The starting design was an antibody Fv directed at a DUF6869 domain-containing protein from Lysobacter, sitting across several target helices and the neighbouring loops. All structures and binding effects described here were inferred by computation, not observed.

Target sequence: MSASDPKRTWVKAMPDQQPPMAEIAGAYVAALRSGTNYSHARFDPIDCWLDDRWDDLWLLIQSVSDLPEEIDSLTLATVAAGPLESLLSKAPASYADQVLAAARRSPRLAKMLTGVWPSSIAPETWIRVVEFCRKVPHPIDGTYQY

Starting design, numbered sequentially along each chain: VH: QVQLQQSGADLVRPGASVKLSCTASGFDIRISAIHWVKQRPEQGLEWIGRILLLKSSIKYAPKFQDKATLTADTSSNTAYLQLSSLTSEDTAVYYCGRGNTIDSWGQGTTLTVSS VL: DIVMTQSQKLMSTSVGDRVSITCKASQIVEIYLAWYQQKPGQSPKPLIYLIFLRFTGVPDRFTGSGSGTDFTLTINNVQSDDLADYFCLQNYNGIITFGAGTKLELK

Co-folded model of the target and the binder:
């Protein structure tokens, strides 16, 4: 019953009109650049967090890293400190493996990862993240000095 | 190149307030935590608090909650420490530092509170 | 408050020696332990974070170790430039406290 909450399903997906995740990621980035909280009737990162929809949150993060346009450091830092940090701190530990593997293949995701804060991340996961980030050639300015 | 440039030495009377500044270059203060630390020879180093604009988060050490106010001005890339109701106990060197682990320190500002 | 205790206020050494400076936390701080160097009239300089990771530019003769509540900064092959105050910092739960420091001087 809770997994199929009609209100959340209705908000997340209007089946015949859901845009591709790339378009959702583009709109999300645009909202961040304008200094507004992202809110979209069909997809909301906060709902992914509240409802334990970690695959959807992870797909959003990857779709941001895959956008064709350039993304400024403040926007990357915002995604890092919000969705990516929430994923690393609250989702099952196997997501850290997926994040690190994807970051090895994506320079933008690697850069984004340098903006994550240790806050609620398990210590063993945090050490793995830091050791990866020490090797990132172009970290977000103003993060850890590796 | 990351640098934190602090305001110059200040001499103030008891009961006044003062606002110390820390201007960042080489990074955007919205992205990093900015910490403030008090140092006196006999008392060592004391953490005052930190401001992290990206997460809308300000934390204070309990000892400083009623003494210190942390603010920032993103247009000038500058963080501020305001100290109120100054007493001789506030005579110290004040440092700003950046990052979750403090990885860069400003040069320090000497504050002297004297009657 | 988590109290950080450095039991030795002053240590005398000779160039070429190995020195160990200790820091004890009043409660478990997990991995959130760092070491700093400070010379008179200067701001602190970072050495070690997360117990054992060196900040960029720190020579490998500086090493950190320990766990839980007991931490050690080891300086191998002490140089005259290493004569300074050394202090630990903990950042567990987002509240920072410092050790009182250990001054390292020549015999």
């Amino acid at each position: 019953m809770s997994a199929s909450d009609p209100k959340r399903t209705w908000v997340k997906a209007m089946p015949d009109q859901q845009p591709p995740m790339a378009e959702i990621a583009g709109a999300y980035v645009a909202a961040l650049r304008s200094g507004t909280n992202y809110s979209h009737a069909r997809f909301d990162p906060i709902d992914c967090w509240l409802d334990d929809r970690w695959d959807d949150l992870w797909l959003l993060i990857q779709s941001v890293s895959d956008l064709p346009e350039e993304i400024d450091s403040l926007t990357l830092a915002t995604v890092a400190a919000g969705p990516l940090e929430s994923l690393l701190s609250k989702a099952p530990a196997s997501y850290a493996d997926q994040v690190l593997a994807a970051a090895r293949r994506s320079p933008r995701l690697a850069k984004m990862l340098t903006g994550v804060w240790p806050s609620s991340i398990a210590p063993e996961t945090w050490i793995r993240v830091v050791e990866f980030c020490r090797k990132v050639p172009h970290p977000i300015d103003g993060t850890y000095q590796y | 190149q990351v640098q934190l440039q602090q305001s110059g030495a200040d001499l103030v009377r008891p009961g006044a307030s003062v606002k110390l500044s820390c201007t960042a270059s080489g990074f955007d203060i919205r992205i990093s935590a900015i910490h403030w630390v008090k140092q006196r020879p006999e008392q060592g180093l004391e953490w005052i608090g930190r401001i992290l604009l990206l997460k809308s988060s300000i934390k204070y050490a309990p000892k400083f909650q009623d003494k210190a106010t942390l603010t920032a001005d993103t247009s000038s890339n500058t963080a501020y420490l305001q100290l109120s109701s100054l007493t001789s106990e506030d005579t110290a060197v004040y440092y700003c530092g950046r990052g979750n682990t403090i990885d860069s320190w400003g040069q320090g500002t000497t504050l002297t509170v004297s009657s | 408050d988590i109290v950080m205790t450095q039991s030795q206020k002053l240590m005398s050494t000779s160039v070429g020696d190995r020195v160990s400076i200790t820091c004890k936390a009043s409660q478990i701080v997990e991995i959130y332990l760092a070491w700093y160097q400070q010379k008179p009239g200067q701001s602190p300089k970072p050495l070690i974070y997360l117990i054992f990771l060196r900040f960029t530019g720190v020579p490998d003769r500086f090493t950190g170790s320990g766990s839980g509540t007991d931490f050690t900064l080891t300086i191998n092959n002490v140089q005259s430039d290493d004569l300074a105050d050394y202090f630990c910092l903990q950042n567990y739960n987002g509240i920072i406290t410092f050790g009182a420091g250990t001054k390292l001087e020549l015999k």

Heavy-chain R30, I31 and L54 lay along the target helix bearing L74, A77, T78 and A81, and heavy-chain K55 formed a salt bridge with target E85. Heavy-chain A33, L52 and N100 surrounded target W117, while heavy-chain F27, S32, R98 and D103 met the target's C-terminal tail. Light-chain E30, I31, Y49, L50 and R54 followed another target helix from P123 to R134.

## Heavy-chain I31Q

Heavy-chain I31Q was predicted to diminish binding greatly. The isoleucine had rested against target L74, A77 and I140, and the mutant could not be placed reliably on the target. A polar amide probably suited this hydrophobic patch poorly, and the starting sequence remained the working design.

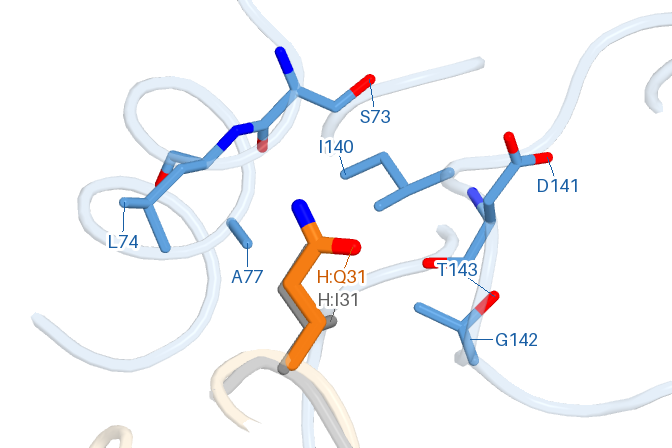
Heavy-chain I31Q laid onto the earlier pose near target L74, A77 and I140, with the old side chain gray, the new one orange and target residues blue. These views use one predicted model apiece and draw its polar contacts as dashes; only those that persist from model to model count as bonds in the text.

## Heavy-chain L54V

With heavy-chain L54V, predicted affinity was essentially unchanged. The shorter valine still reached target A77 and T78 but lost A81. That contact was either dispensable or offset by gains elsewhere, including a salt bridge from heavy-chain R98 to target D141. Leucine was retained.

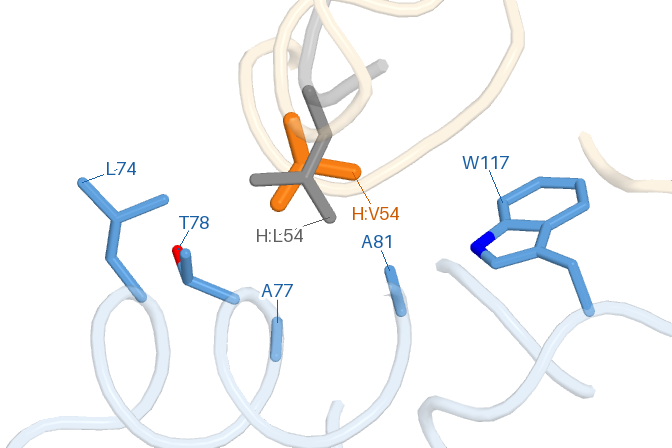
Heavy-chain L54V beside target A77, T78 and A81.

## Heavy-chain S32A + light-chain R54Q

Predicted affinity increased with heavy-chain S32A + light-chain R54Q, and this mutant became the working design. Alanine traded serine's hydrogen bond to the target G142 backbone for simple packing. Glutamine kept the backbone hydrogen bond to target R134 while removing a positive charge near it, possibly easing repulsion. Neither mutation was tested alone, so the credit could not be divided.

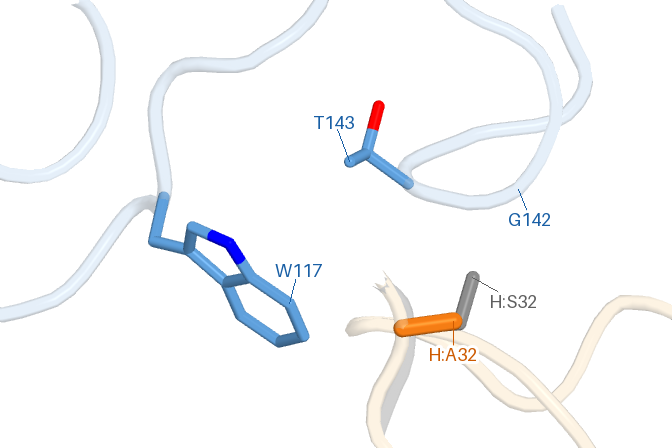
Heavy-chain S32A with target W117, G142 and T143.

## Light-chain N91H

Light-chain N91H was predicted to boost binding and was carried forward. Neither side chain touched the target consistently, and heavy-chain I31 lost a contact with target T143. The contacts did not explain the gain.

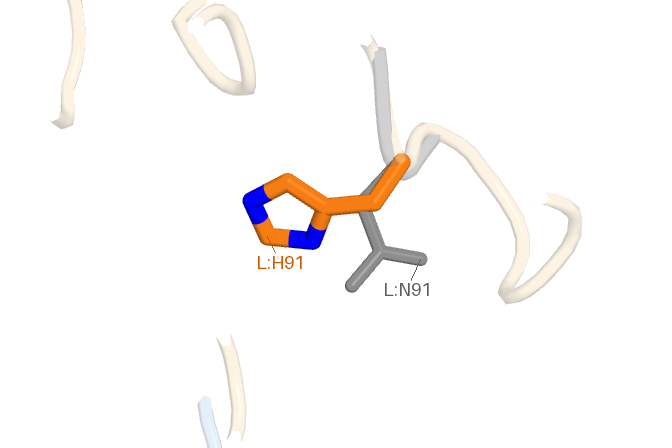
Light-chain N91H, with no target residue close enough to draw.

## Light-chain F52Y

Light-chain F52Y left predicted affinity about level. Phenylalanine had only grazed target I127, and tyrosine brushed both I127 and E131. The added hydroxyl seemed to offer little at this edge of the interface and was not adopted.

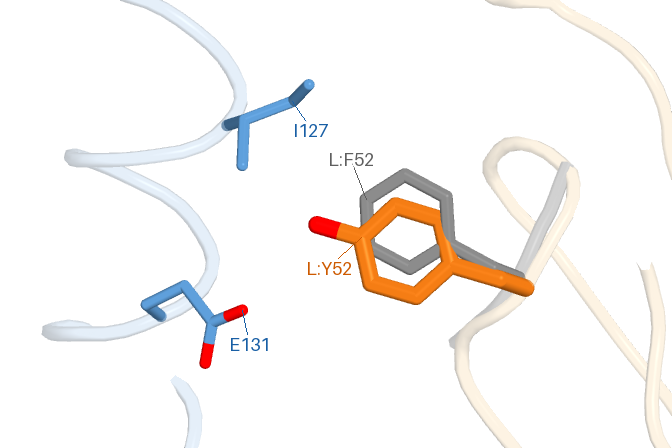
Light-chain F52Y near target I127 and E131.

## Heavy-chain A33M

Predicted affinity was higher with heavy-chain A33M, which joined the working design. Both residues lay against target W117, so no new partner was involved. The longer, flexible methionine may have covered the indole ring more fully, and its sulfur generally interacts well with aromatic faces.

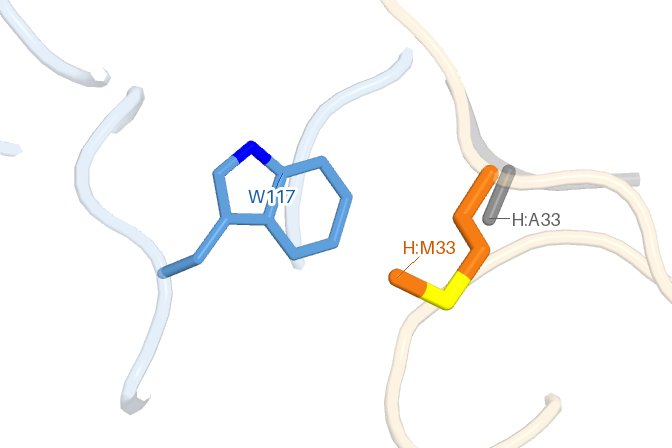
Heavy-chain A33M beside target W117.

## Light-chain L53D

Light-chain L53D sharply decreased predicted affinity and was discarded. Leucine had skimmed target V130, E131 and R134, whereas aspartate formed a salt bridge with R134. Distant contacts shifted too, with heavy-chain F27 losing target D141 and G142. The ion pair perhaps could not repay the cost of desolvating a carboxylate near target V130 and the like-charged E131.

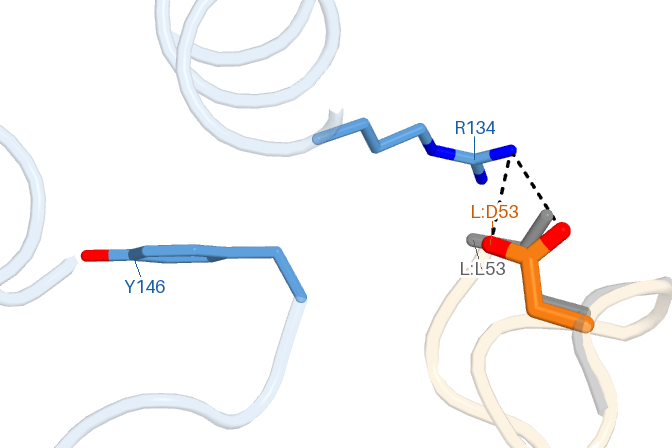
Light-chain L53D with target R134 and Y146, the old binder laid onto the new pose.

## Heavy-chain K55F + light-chain L50M

For heavy-chain K55F + light-chain L50M, predicted affinity was far lower, and neither mutation was kept. Lysine had paired with target E85, and leucine had nestled against target W126 and V130. The mutant's binding geometry was too uncertain to assign contacts. Losing the salt bridge was a plausible cause, but the methionine could also have contributed.

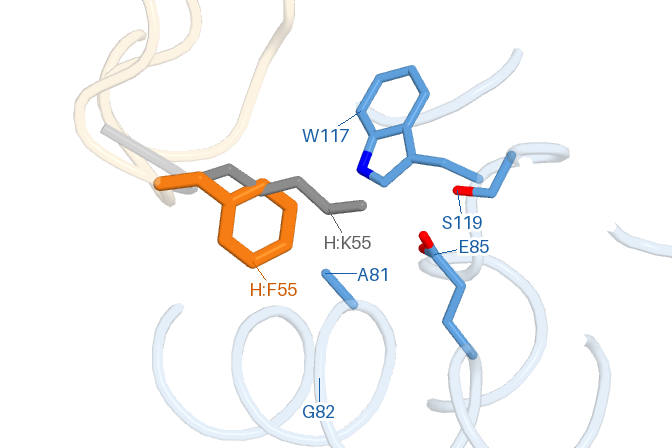
Heavy-chain K55F laid onto the earlier pose near target A81, E85, W117 and S119.

## Light-chain E30R

The charge reversal light-chain E30R was predicted to diminish binding, so glutamate stayed. Both side chains leaned on target P123, and the unchanged contacts left the loss unexplained.

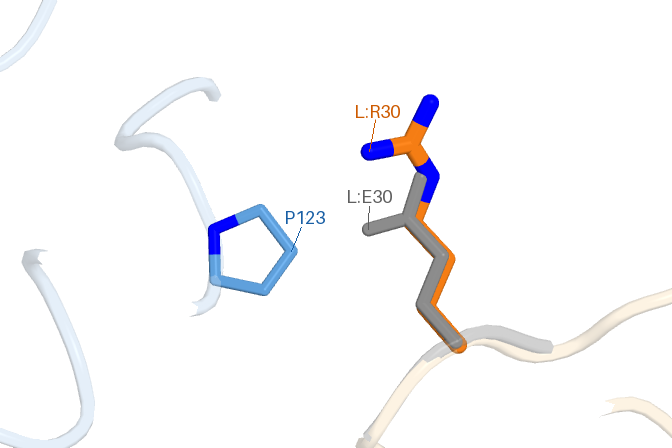
Light-chain E30R beside target P123.

## Heavy-chain R98S + light-chain L53I

Heavy-chain R98S + light-chain L53I made little difference to predicted affinity. Serine gave up arginine's contact with target G142, while isoleucine settled against target R134, which leucine had only brushed. The effects may have been small or may have cancelled, and the working design stood.

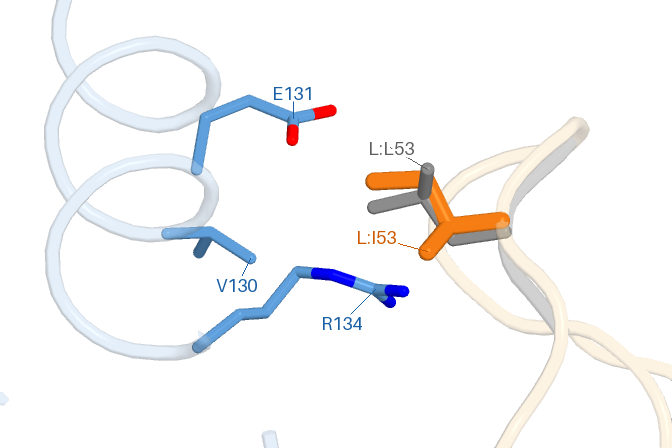
Light-chain L53I with target V130, E131 and R134.

## Light-chain I31Q + L50V

Predicted affinity decreased steeply with light-chain I31Q + L50V, and the pair was dropped. The original residues had together covered target P123, W126, I127 and V130. Glutamine made only glancing contact with target I127, as did valine with target Y146, and light-chain Y49 lost target V130. Uncovering this hydrophobic helix face probably caused the loss, though neither mutation could be singled out.

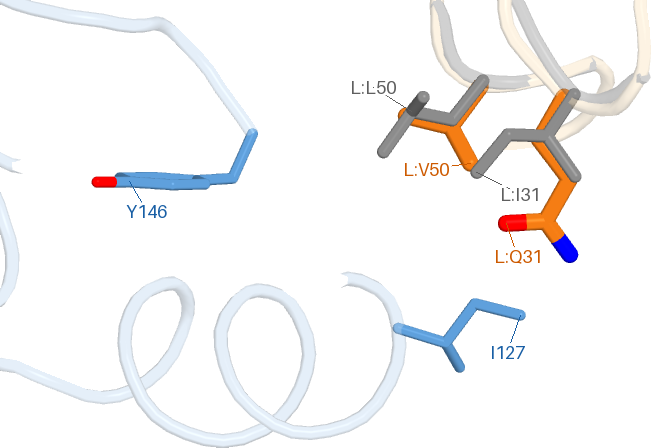
Light-chain I31Q + L50V with target I127 and Y146, the old binder laid onto the new pose.

## Heavy-chain G26V + light-chain L50I

Predicted affinity held roughly steady with heavy-chain G26V + light-chain L50I, which was not carried forward. Valine, like glycine, scarcely reached target D141. Isoleucine kept target V130 but lost W126, suggesting some tolerance for a differently branched side chain of leucine's size.

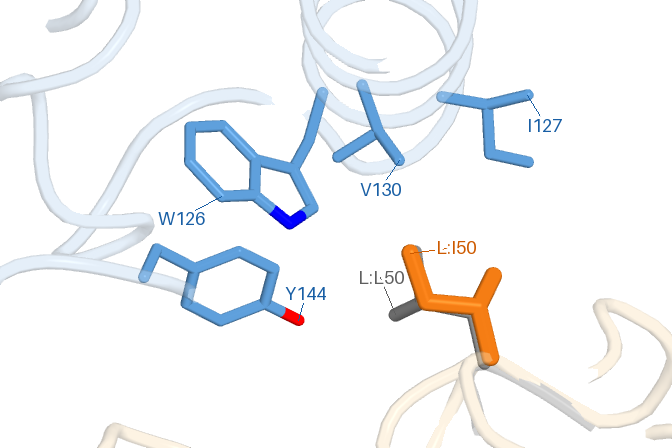
Light-chain L50I near target W126, I127, V130 and Y144.

## Heavy-chain T101S

Heavy-chain T101S had no appreciable effect on predicted affinity. Threonine's hydrogen bond to target Y144 gave way to a faint contact, implying that the bond contributed little. The working design kept threonine.

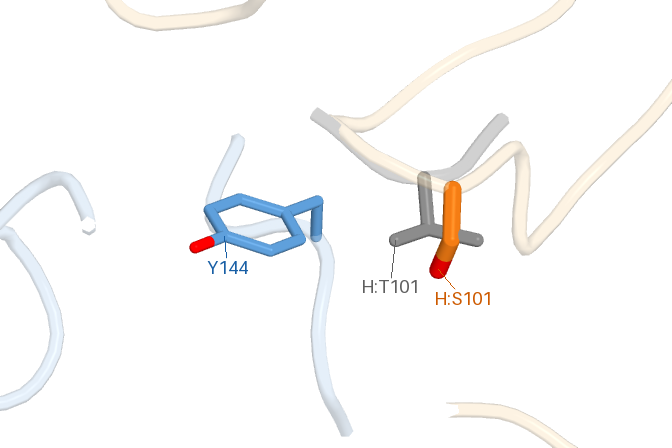
Heavy-chain T101S beside target Y144.

## Light-chain Y92H

The light-chain Y92H mutant roughly matched the working design in predicted affinity and was set aside. Neither ring engaged the target steadily, and a lost contact between light-chain Y32 and target P118 carried no evident cost.

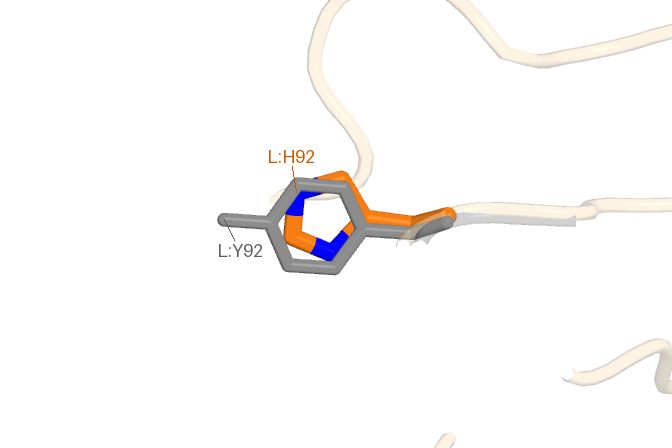
Light-chain Y92H, with no target residue near enough to show.

## Heavy-chain N100V + light-chain F55H

Together, heavy-chain N100V + light-chain F55H were predicted to boost binding, and both entered the working design. Valine preserved the contacts with target W117 and P118, exchanged target Y144 for Y146, and made a backbone-to-backbone hydrogen bond with target Q145. Histidine lightly touched target Y146, where phenylalanine had lacked a stable partner. A closer fit to the target's tail may have helped, but the mutations were not tested separately.

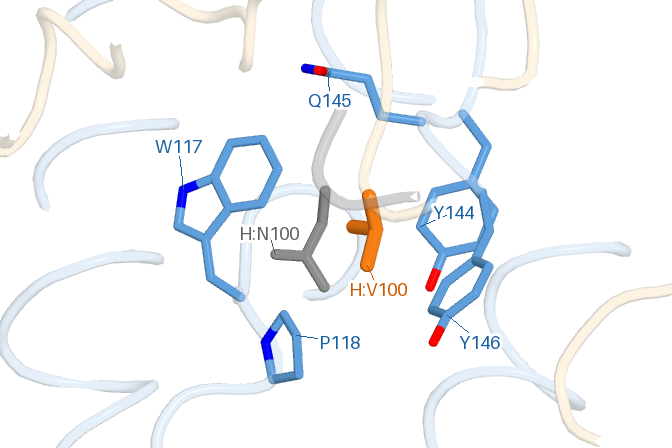
Heavy-chain N100V among target W117, P118, Y144, Q145 and Y146.

## Light-chain I31F

With light-chain I31F, predicted affinity was lower, so isoleucine stayed. Phenylalanine met the same target residues, P123 and I127, leaving no obvious cause in the contacts. The site may prefer a compact aliphatic shape to a broad ring.

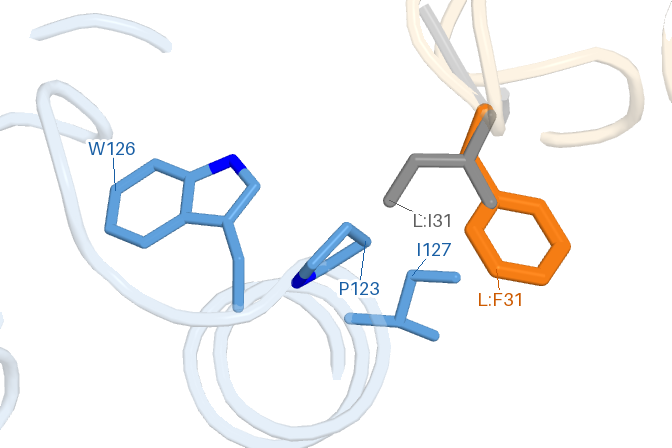
Light-chain I31F with target P123, W126 and I127.

## Heavy-chain T101S revisited

Repeated in the updated working design, heavy-chain T101S again left predicted affinity about the same and was not adopted. Threonine now rested on target Y146, whereas serine only grazed target Y144, so this packing also appeared dispensable.

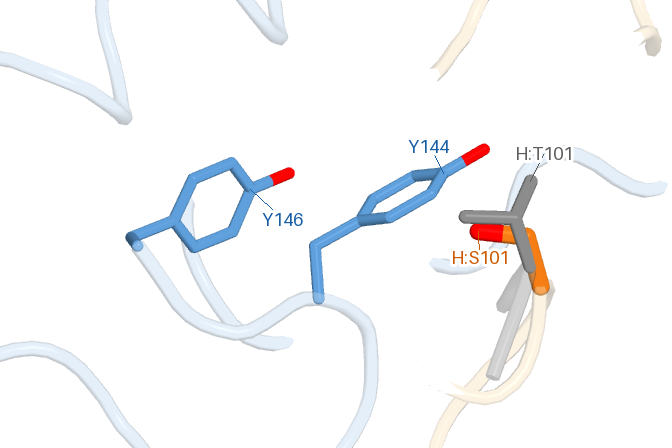
Heavy-chain T101S near target Y144 and Y146.

## The resulting design and the target's preferences

The best design combined heavy-chain S32A + A33M + N100V with light-chain R54Q + F55H + N91H. Its predicted affinity was far higher than the starting design's, and its interface was modelled with confidence.

Final design: VH: QVQLQQSGADLVRPGASVKLSCTASGFDIRIAMIHWVKQRPEQGLEWIGRILLLKSSIKYAPKFQDKATLTADTSSNTAYLQLSSLTSEDTAVYYCGRGVTIDSWGQGTTLTVSS VL: DIVMTQSQKLMSTSVGDRVSITCKASQIVEIYLAWYQQKPGQSPKPLIYLIFLQHTGVPDRFTGSGSGTDFTLTINNVQSDDLADYFCLQHYNGIITFGAGTKLELK

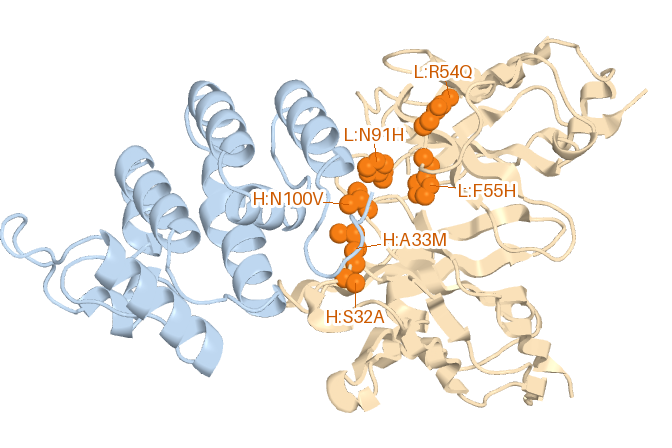
The whole final complex, with the target pale blue, the binder pale orange and side chains that differ from the start as orange spheres.

The predictions favored nonpolar side chains on both target helices and around target W117. Heavy-chain I31 covered target L74, A77 and I140, with either leucine or valine serving nearby at heavy-chain 54. Heavy-chain M33, L52 and V100 enclosed target W117, where methionine was preferred to alanine. Medium-sized aliphatic residues at light-chain 31, 50 and 53 suited the target helix from P123 to R134.

The favored design also held polar links, though their individual value was not established: heavy-chain K55 to target E85, light-chain Y49 and the Q54 backbone to target R134, and the backbones of heavy-chain 31, 33 and 100 to target Q145. Histidine was preferred at light-chain 91 despite lacking a steady contact.

The predictions argued against glutamine at heavy-chain 31, aspartate at light-chain 53, arginine at light-chain 30 and phenylalanine at light-chain 31. Heavy-chain K55F + light-chain L50M and light-chain I31Q + L50V were disfavored as pairs. Overall, they favored keeping well-fitted hydrophobic cover over replacing it with polar groups, even when a new salt bridge resulted.